The target is a solute-binding protein family 3/N-terminal domain-containing protein from Alphaproteobacteria.

Target sequence: MALAPARADDSFKRVIDQKTLTIGVALNPPWILKNADGKFAGYDIDLTSAMASDLGVDLKVVEVPWNDLKPRLLKGDFDLIASGYASTPERARDVVFSNPTGTADIRMVAATAGLGKKPGKVLKAPGYKIAVLSNSTDEAAAREAFPKATIMTFDSTAGVLAAVIGGDAQAMVATSPTPQMAARLYDAKLRMIGGPLLRTPEAFAMRPDDIRLIQYVNNWIVARTVDGTIPGFRRYWFDGFKWMSRLDNASKPEAAKPKQ

Starting nanobody, numbered sequentially along the chain: DVQLVESGGGLVQPGGSLRLSCAASGFTISSALMGWFRQAPGKEREFIGSIYWSDGTTFYAVSEKGRFTISRDNSKNTLYLQMNSLRPEDTAVYYCAALRLERGRFVVYWGQGTLVTVSS

Backbone model:
């Protein structure tokens, strides 16, 4: 007997009674990042902070590796995933998605060395190494488009970027805006390859039996879209890189600690 | 050794103009995302505009469009902010910023800032 079918469908009551909305996140700029002071920021932080404020509750953020988002949601460690998480039919077998909070393209960026002007044969050759975020729509798109490639998986966006910039992988497949930023910052070494491999909606993910929470979240998204709140957050985070002031300040020298 | 050094701040009358400079060293500005920000006393740091990608495409905060112009001189590795029709509410410390990708993480370099005072 499942102890929780009637009780497990009421995370909304628990959020209200305990005055806390808990979200699960993995770093994925500009949806989720850490400020220079170590606090979380991002498009999904602004959305969920506004939702918590509308509920009269506190927001609690639980950071996990990307691969832990779904299993820990299902275990009950947080009320929703808010991490630029793509809504897909495959994931929807296990979780329920909110109305979309946005859409993004999945694109490829490759090292220019060895590609030439017609990269198609190189990109499809066995042993070509493509870095992707593990258990993601990026991984699925890469495996579908490049079935002979060696797919290198990482549990963070930072790992994917480091692999392609450092040369451990020859390319990456990632969700916009990351591939565009990387190609522009490293235009001597990296170039965008082709058009979108896939376009996906992003949404919050919740447990299937949290029916009241799901209904609240969907109604909240509609209301805050119509009144301009969500579009305003979207413009801040996705137009012009206004959020770069939130990133780690590399100009401040860290205090050196003596080694003993 | 990435450094950004702002200059050109000072006292200016309302309606006046001022050009700020940001001299960059340790990287080439044409291969970075550069931005201008300001911080008025008692307020949070505010985005002014940015200049992206190697082609120099610019983006401005809606409130500043038409008065401020971002440009760069790649031969001098210098970013500029031209400010026209200055108002007392433009009084702030102005910061240059560079977004870079280091060890797989996006990080920002900041200058020390240059003070602009619009007296009235």
């Amino acid at each position: 007997m499942a102890l929780a079918p009637a009780r497990a469908d009421d995370s909304f009551k628990r959020v209200i009674d305990q005055k806390t909305l808990t979200i699960g996140v993995a770093l994925n700029p500009p949806w989720i990042l850490k400020n220079a002071d170590g606090k979380f920021a991002g498009y999904d932080i602004d959305l969920t902070s506004a939702m918590a404020s509308d509920l009269g509750v506190d927001l609690k953020v639980v950071e996990v590796p990307w691969n832990d988002l779904k299993p820990r949601l299902l275990k009950g460690d947080f009320d929703l995933i808010a991490s630029g998480y793509a809504s897909t039919p495959e994931r929807a077998r296990d979780v329920v998605f909110s109305n979309p909070t946005g859409t993004a393209d999945i694109r490829m960026v490759a090292a220019t060395a060895g590609l030439g002007k017609k990269p198609g044969k190189v990109l499809k050759a066995p042993g070509y190494k493509i870095a992707v975020l593990s258990n993601s729509t990026d991984e699925a798109a890469a495996r579908e488009a490049f079935p002979k490639a060696t797919i290198m998986t990482f549990d963070s966006t930072a790992g994917v970027l480091a692999a392609v910039i450092g040369g451990d992988a020859q390319a990456m497949v990632a969700t916009s805006p990351t591939p565009q930023m990387a190609a522009r910052l490293y235009d001597a070494k990296l170039r965008m390859i082709g058009g979108p491999l896939l376009r996906t909606p992003e949404a919050f993910a919740m447990r299937p039996d949290d029916i009241r929470l799901i209904q609240y979240v969907n109604n909240w998204i509609v209301a805050r879209t119509v009144d301009g709140t969500i579009p305003g957050f979207r413009r801040y985070w996705f137009d012009g890189f206004k959020w770069m002031s939130r990133l780690d300040n590399a100009s401040k020298p860290e205090a050196a600690k003596p080694k003993q | 050794d990435v450094q950004l050094v702002e200059s050109g701040g000072g006292l200016v009358q309302p309606g006046g103009s001022l050009r700020l400079s940001c001299a960059a060293s340790g990287f080439t500005i044409s291969s970075a995302l550069m931005g201008w920000f300001r911080q008025a006393p008692g307020k949070e740091r505010e985005f002014i505009g940015s200049i992206y990608w190697s082609d120099g495409t610019t983006f401005y905060a809606v409130s500043e469009k038409g008065r401020f112009t971002i440009s760069r001189d790649n031969s001098k590795n210098t970013l500029y902010l031209q400010m026209n029709s200055l108002r007392p509410e433009d009084t702030a410390v102005y910061y240059c910023a560079a977004l870079r990708l280091e060890r797989g993480r996006f990080v920002v370099y900041w200058g020390q800032g240059t003070l602009v005072t619009v007296s009235s």

All the structures and outcomes here come from computation, and none has been measured.

The starting nanobody cannot be placed on the target with confidence, so its Phe59, in CDR2, has no known partners. Does F59R give it better predicted affinity? No, the predicted affinity is poorer. The mutant has no reliable placement either, leaving no contacts to explain the difference. Phe59 stays.

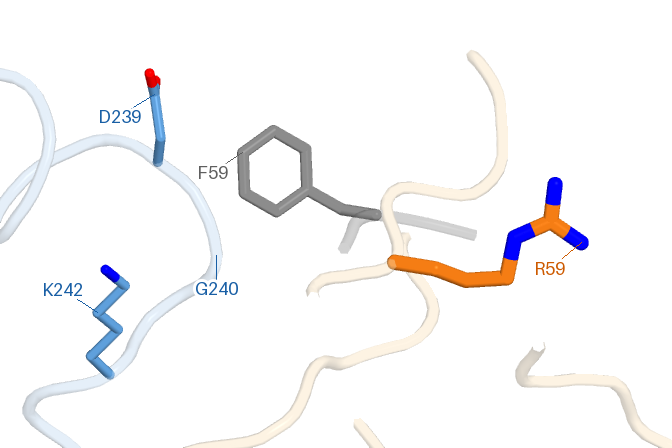
F59R is shown near target Asp239, Gly240 and Lys242, with the old side chain in gray, the new one in orange and the target residues in blue. Each close-up shows one of several predicted models, with close polar atoms joined by dashes; the text follows the consensus of the predictions, so the two can differ.

Trp53, also in CDR2 of the starting nanobody, likewise has no contacts we can trust. How does W53G come out? Predicted binding is greatly improved, and the nanobody now settles onto the target. Gly53 makes no consistent contact of its own, so the benefit probably comes from removing an obstructive ring or letting the loop bend differently. This becomes the best design so far.

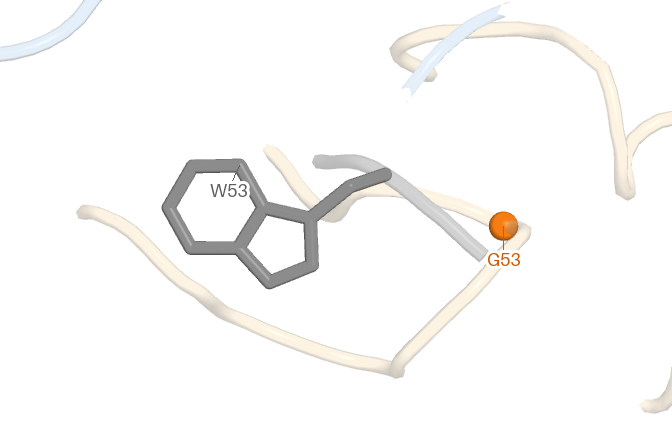
W53G is shown with the old binder laid onto the new pose and no target residue close enough to draw.

Next door, binder Ser54 hydrogen-bonds to the backbone of target Arg184 and rests against Asp187. Does S54Q do anything to predicted binding? Yes, it is predicted to weaken it. Gln54 still lies against Asp187 and bonds to it through its own backbone, but the bond to Arg184 is gone, as is the packing of binder Arg105 against target Ala158. The short serine may simply suit the spacing better, and it is kept.

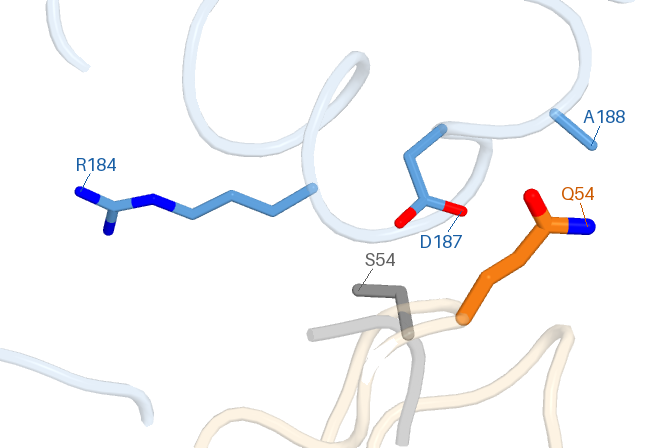
S54Q is shown beside target Arg184, Asp187 and Ala188.

In CDR3, binder Leu99 sits against target Met244. Would L99I hurt how the nanobody sticks in the model? Yes, it is predicted to hurt. Ile99 still meets Met244, so the contacts do not explain the loss. Branching closer to the backbone may make for a less comfortable fit. Leu99 remains.

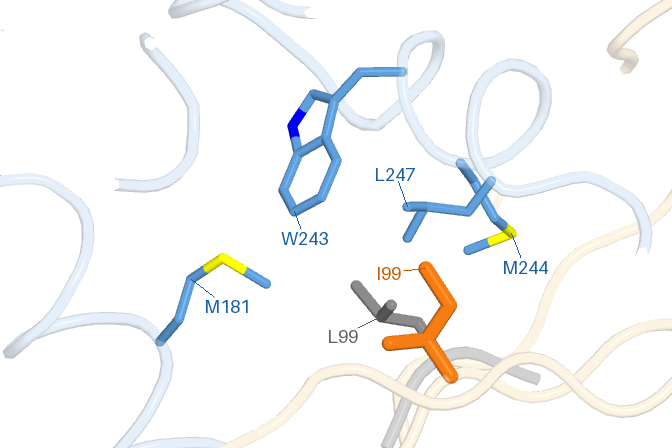
L99I is shown among target Met181, Trp243, Met244 and Leu247.

Binder Leu33, in CDR1, presses against target Phe241 and Met244. Does L33I send predicted binding up, down or leave it flat? Up. Ile33 keeps Phe241 and now leans on target Leu185 in place of Met244. Elsewhere, binder Leu99 reaches target Trp243, and binder Ser54 trades its bond to target Arg184 for backbone and side-chain bonds to Asp187, while binder Tyr52 loses target Leu185. The new shape seems to seat the neighboring loops more favorably. L33I is carried forward with W53G.

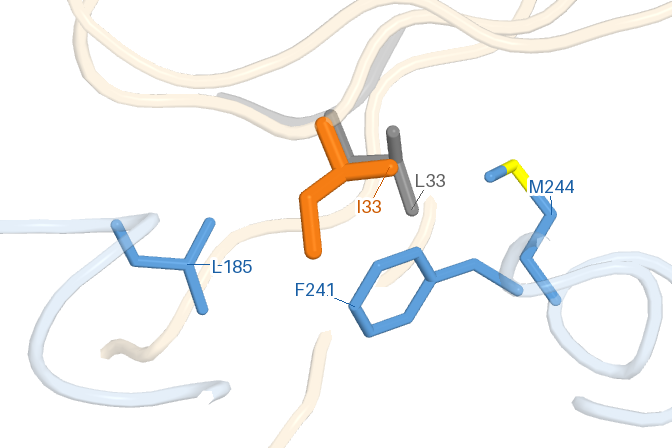
L33I is shown with target Leu185, Phe241 and Met244.

Binder Gly35, at the end of CDR1, only grazes target Met244. If G35I is introduced, is binding predicted to drop? Yes, and steeply. The nanobody no longer has a dependable position on the target. A likely reading is that glycine leaves room for the target or for nearby binder side chains, and isoleucine crowds that space. Gly35 stays.

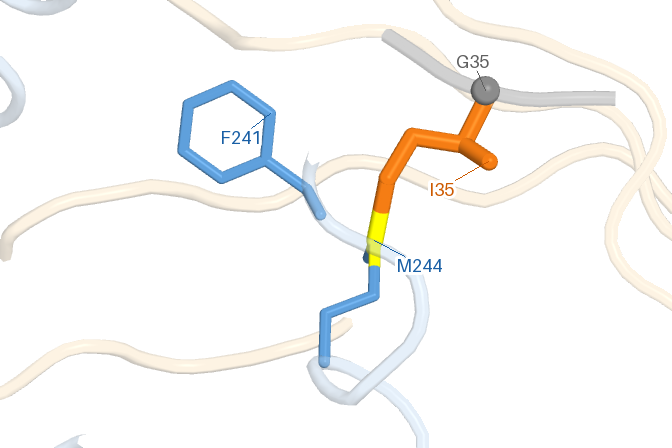
G35I is shown near target Phe241 and Met244.

In CDR3, binder Leu101 nestles among target Leu161, Ile165, Leu185 and Tyr186, with a backbone hydrogen bond to Tyr186. Binder Ala97 brushes target Met244, binder Gly104 skims target Ala158, Leu161 and Ala162, and binder Tyr109 just reaches target Ser251. Does A97D/L101Y/G104I/Y109L give better predicted affinity than the best design so far? No, it is predicted to be far poorer, with no convincing placement. Tyrosine may overfill the leucine's niche, isoleucine may crowd position 104, or aspartate may bury a charge. No single change can be blamed, and none is kept.

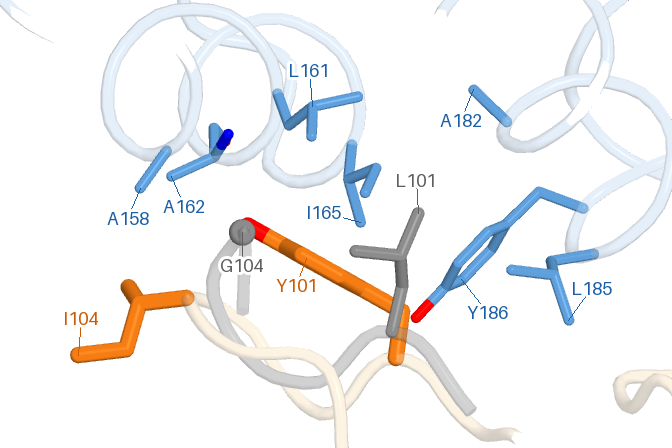
L101Y and G104I are shown with the mutant laid onto the earlier design's pose, near target Ala158, Leu161, Ala162, Ile165, Leu185 and Tyr186.

Back in CDR2, binder Gly53 lies at the edge of target Arg184 and Asp187. What is the outcome of G53P? Predicted binding is impaired. Pro53 lightly touches target Arg184 and Leu185, but binder Ser54 loses its backbone bond to Asp187, and binder Leu99 comes off target Trp243. Since glycine outperforms both tryptophan and proline, this turn probably benefits from a residue that is both small and flexible. Gly53 is retained.

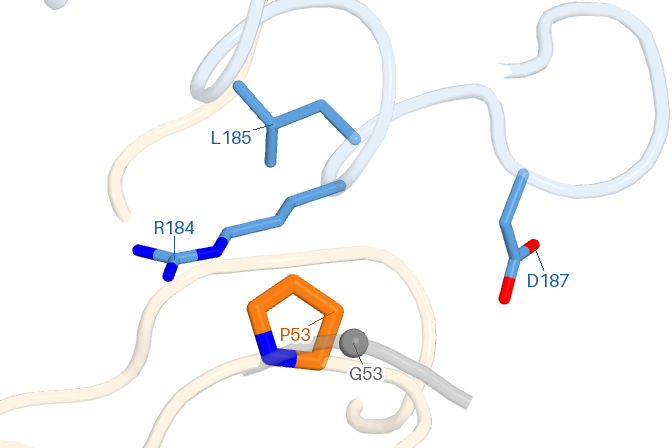
G53P is shown beside target Arg184, Leu185 and Asp187.

Binder Ile33 contacts target Leu185 and Phe241, binder Tyr52 lies against target Arg184 and Phe241, and binder Gly53 grazes target Arg184 and Asp187. In CDR3, Phe106 fits among target Pro29, Met181, Leu185 and Trp243. Does I33L/Y52F/G53R/F106A make any difference to modelled binding? Yes, it is predicted to weaken it severely, and the complex loses its defined arrangement. The mutant undoes a helpful change, puts bulk back at position 53 and removes both a hydroxyl and a well-surrounded ring. Their separate effects are unknown, and the whole set is dropped.

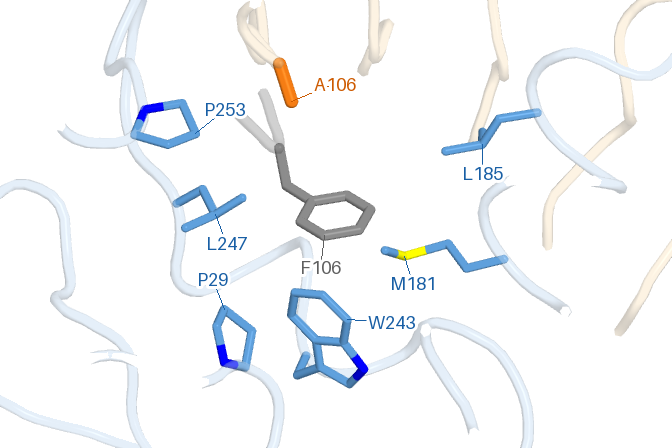
F106A is shown among target Pro29, Met181, Leu185, Trp243, Leu247 and Pro253.

Binder Thr57 in CDR2 makes only glancing contact with target Arg184. In CDR3, Arg103 and Arg105 brush target Ala158, the former also reaching Ala162. Binder Val108 rests on target Met244 and Leu247 and bonds through its backbone to Ser251. Would T57D/R103K/R105E/V108S be expected to hurt binding? No, it is predicted to help.

Asp57 has no lasting contact, and Lys103 and Glu105 remain peripheral. Ser108 keeps the valine's packing partners and hydrogen-bonds to the backbone of target Met244, giving up the Ser251 bond. In the binder's framework, Phe47 gains target Gly240 and Trp110 gains target Met244, while binder Phe59 loses target Lys242. The new hydroxyl is a plausible contributor, but so is the more negative overall charge. All four changes are carried forward.

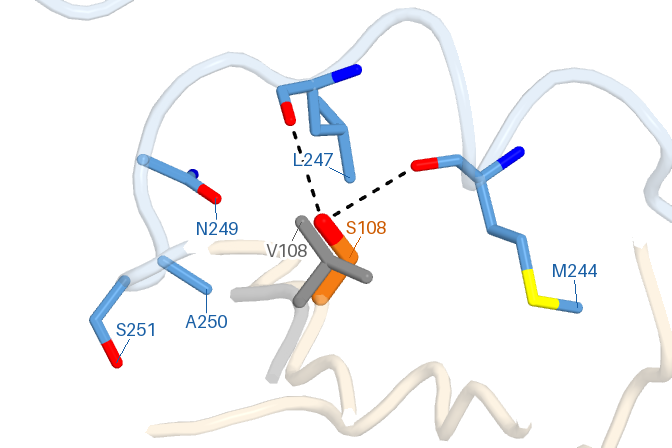
V108S is shown with target Met244, Leu247, Asn249, Ala250 and Ser251.

Binder Ser108 now bonds to the backbone of target Met244 and sits against Met244 and Leu247. Is predicted binding up, down or flat with S108I? Down, by a lot. Ile108 touches the same pair and makes a backbone bond to target Asn249, but the bond to Met244 disappears. The recent gains at binder Phe47 and Trp110 go too, and binder Phe59 returns to target Lys242. This resembles the arrangement with valine, suggesting that a small hydroxyl side chain lets the framework approach more closely than a branched, greasy one does. Ser108 stays.

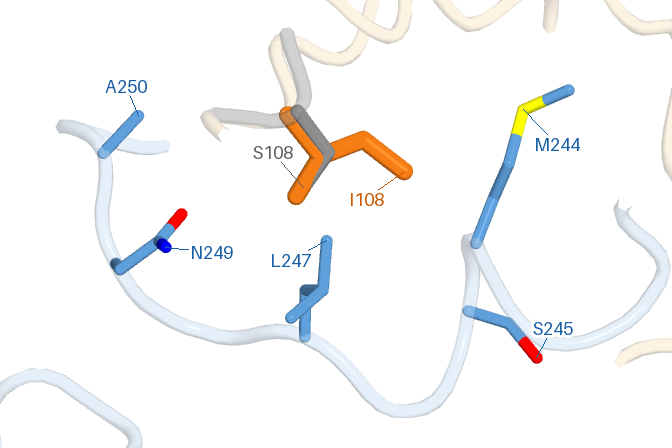
S108I is shown with target Met244, Ser245, Leu247, Asn249 and Ala250.

Binder Tyr52, in CDR2, lies against target Arg184 and Phe241. Suppose Y52A is made: is binding predicted to fall? No, it is predicted to stay about level. Ala52 hardly reaches Arg184, while binder Ser54 gains packing against target Asp187. That may compensate, or the ring may have contributed little despite its contacts. With no clear gain, the best design so far keeps Tyr52.

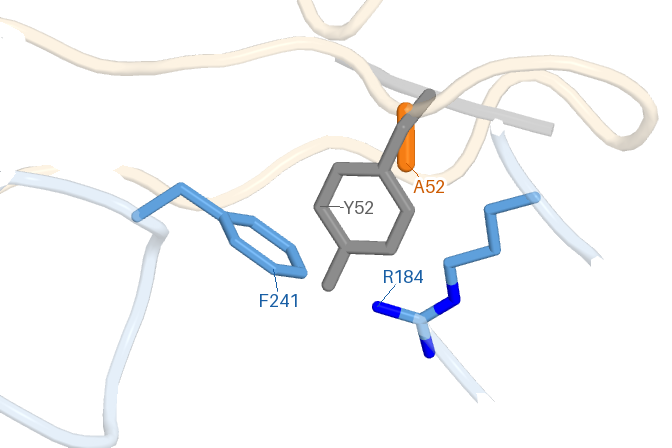
Y52A is shown beside target Arg184 and Phe241.

Binder Gly104, in CDR3, skims a target helix at Ala158, Leu161, Ala162 and Ile165. Does G104R improve predicted affinity over the best design so far? No, predicted affinity is much poorer. Arg104 makes only faint contact with Ala158 and Ala162, while binder Leu101 loses target Leu185 and binder Trp110 loses target Met244. A long side chain probably pushes the loop out of position. The change is discarded.

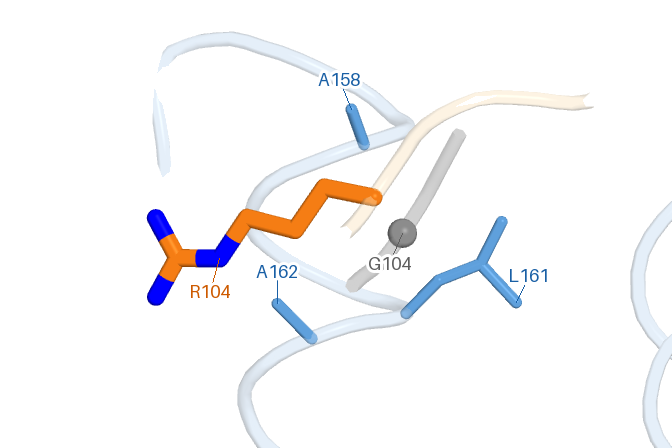
G104R is shown near target Ala158, Leu161 and Ala162.

The same binder glycine, lightly touching that helix, can also be swapped for a shorter, negative residue. How does G104D fare? Predicted binding is badly impaired. Asp104 grazes only target Ala158. Binder Leu101 comes away from target Ile165 and Leu185, and binder Phe106 also loses Leu185. Because both charges fail, the likelier issue is lack of room, or a backbone shape that glycine adopts most easily. Gly104 remains.

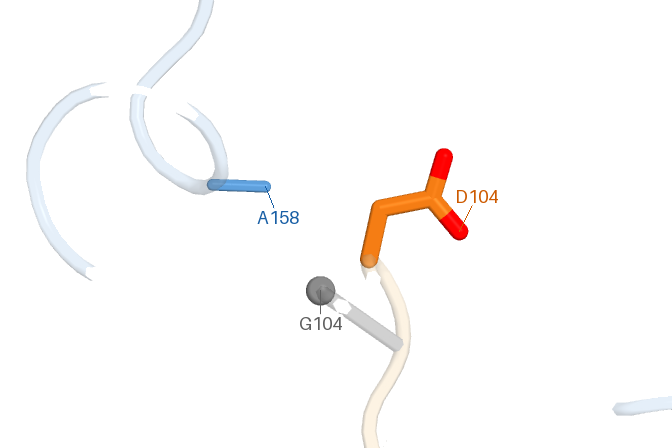
G104D is shown near target Ala158, with the old binder laid onto the new pose.

Further along CDR3, binder Phe106 is surrounded by target Pro29, Leu161, Met181, Leu185 and Trp243. Does F106S affect computed binding at all? Yes, it is predicted to weaken it. Ser106 keeps only Trp243. Binder Leu101 picks up target Met181 and binder Glu105 settles against target Ala158, but these gains apparently cannot replace a ring filling a hydrophobic hollow. Phe106 is kept.

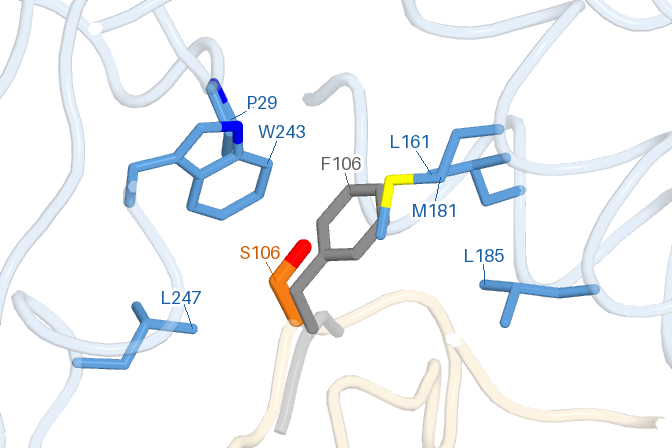
F106S is shown among target Pro29, Leu161, Met181, Leu185, Trp243 and Leu247.

In CDR1, binder Ser30 brushes target Arg184 and Asp187, and binder Gly35 grazes target Met244. Ser54 in CDR2 hydrogen-bonds to target Asp187 through backbone and side chain, and Val107 in CDR3 just reaches target Leu247. Would S30R/G35R/S54I/V107G hurt modelled binding? Yes, it is predicted to hurt a great deal, leaving no trustworthy placement. Crowding at position 35 would agree with G35I, and losing the serine hydroxyl would agree with S54Q, but this mutant cannot separate the causes. None of its changes is adopted.

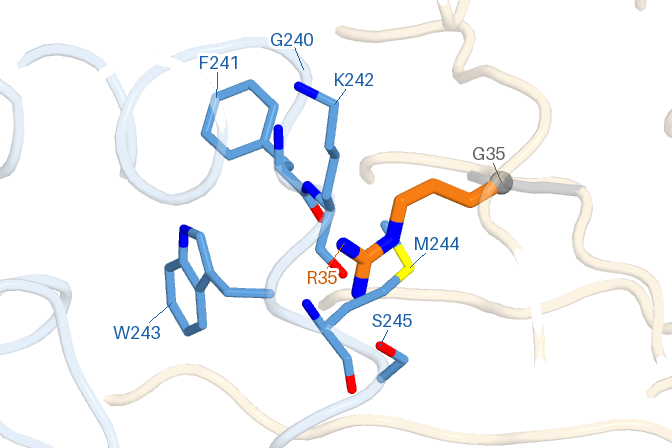
G35R is shown with the mutant laid onto the earlier design's pose, near target Gly240, Phe241, Lys242, Trp243, Met244 and Ser245.

The best design overall is L33I/W53G/T57D/R103K/R105E/V108S. It is predicted to bind far better than the starting nanobody, and its interface is modelled with confidence.

Final sequence: DVQLVESGGGLVQPGGSLRLSCAASGFTISSAIMGWFRQAPGKEREFIGSIYGSDGDTFYAVSEKGRFTISRDNSKNTLYLQMNSLRPEDTAVYYCAALRLEKGEFVSYWGQGTLVTVSS

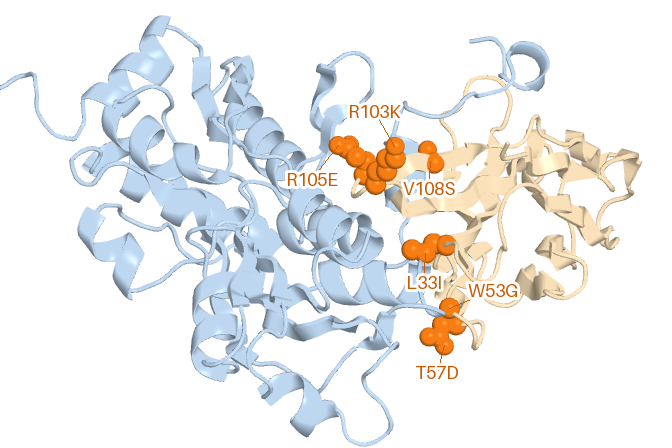
The whole final complex is shown with the target in pale blue, the binder in pale orange and the side chains that differ from the start as orange spheres.

What does this target want from a binder? The predictions favor well-fitted hydrophobic side chains across its helical surface. Binder Leu101 and Phe106 cover the patch around target Leu161 and Leu185, with the phenylalanine also reaching Met181 and Trp243. Binder Ile33 and Leu99 meet target Phe241 and Met244, and framework Phe37, Phe47 and Trp110 extend the contact along that stretch. Shape matters as well as greasiness, since isoleucine is preferred at 33 and leucine at 99.

Around that core, the predictions favor small hydrogen-bonding residues, with binder Ser54 facing target Asp187 and binder Ser108 facing the backbone of target Met244. They also favor glycine at binder positions 35, 53 and 104, whereas the ring of Tyr52 appears dispensable. The changes to avoid are replacing those serines with larger side chains, stripping the ring from Phe106, and treating a lightly touching glycine as spare room to fill.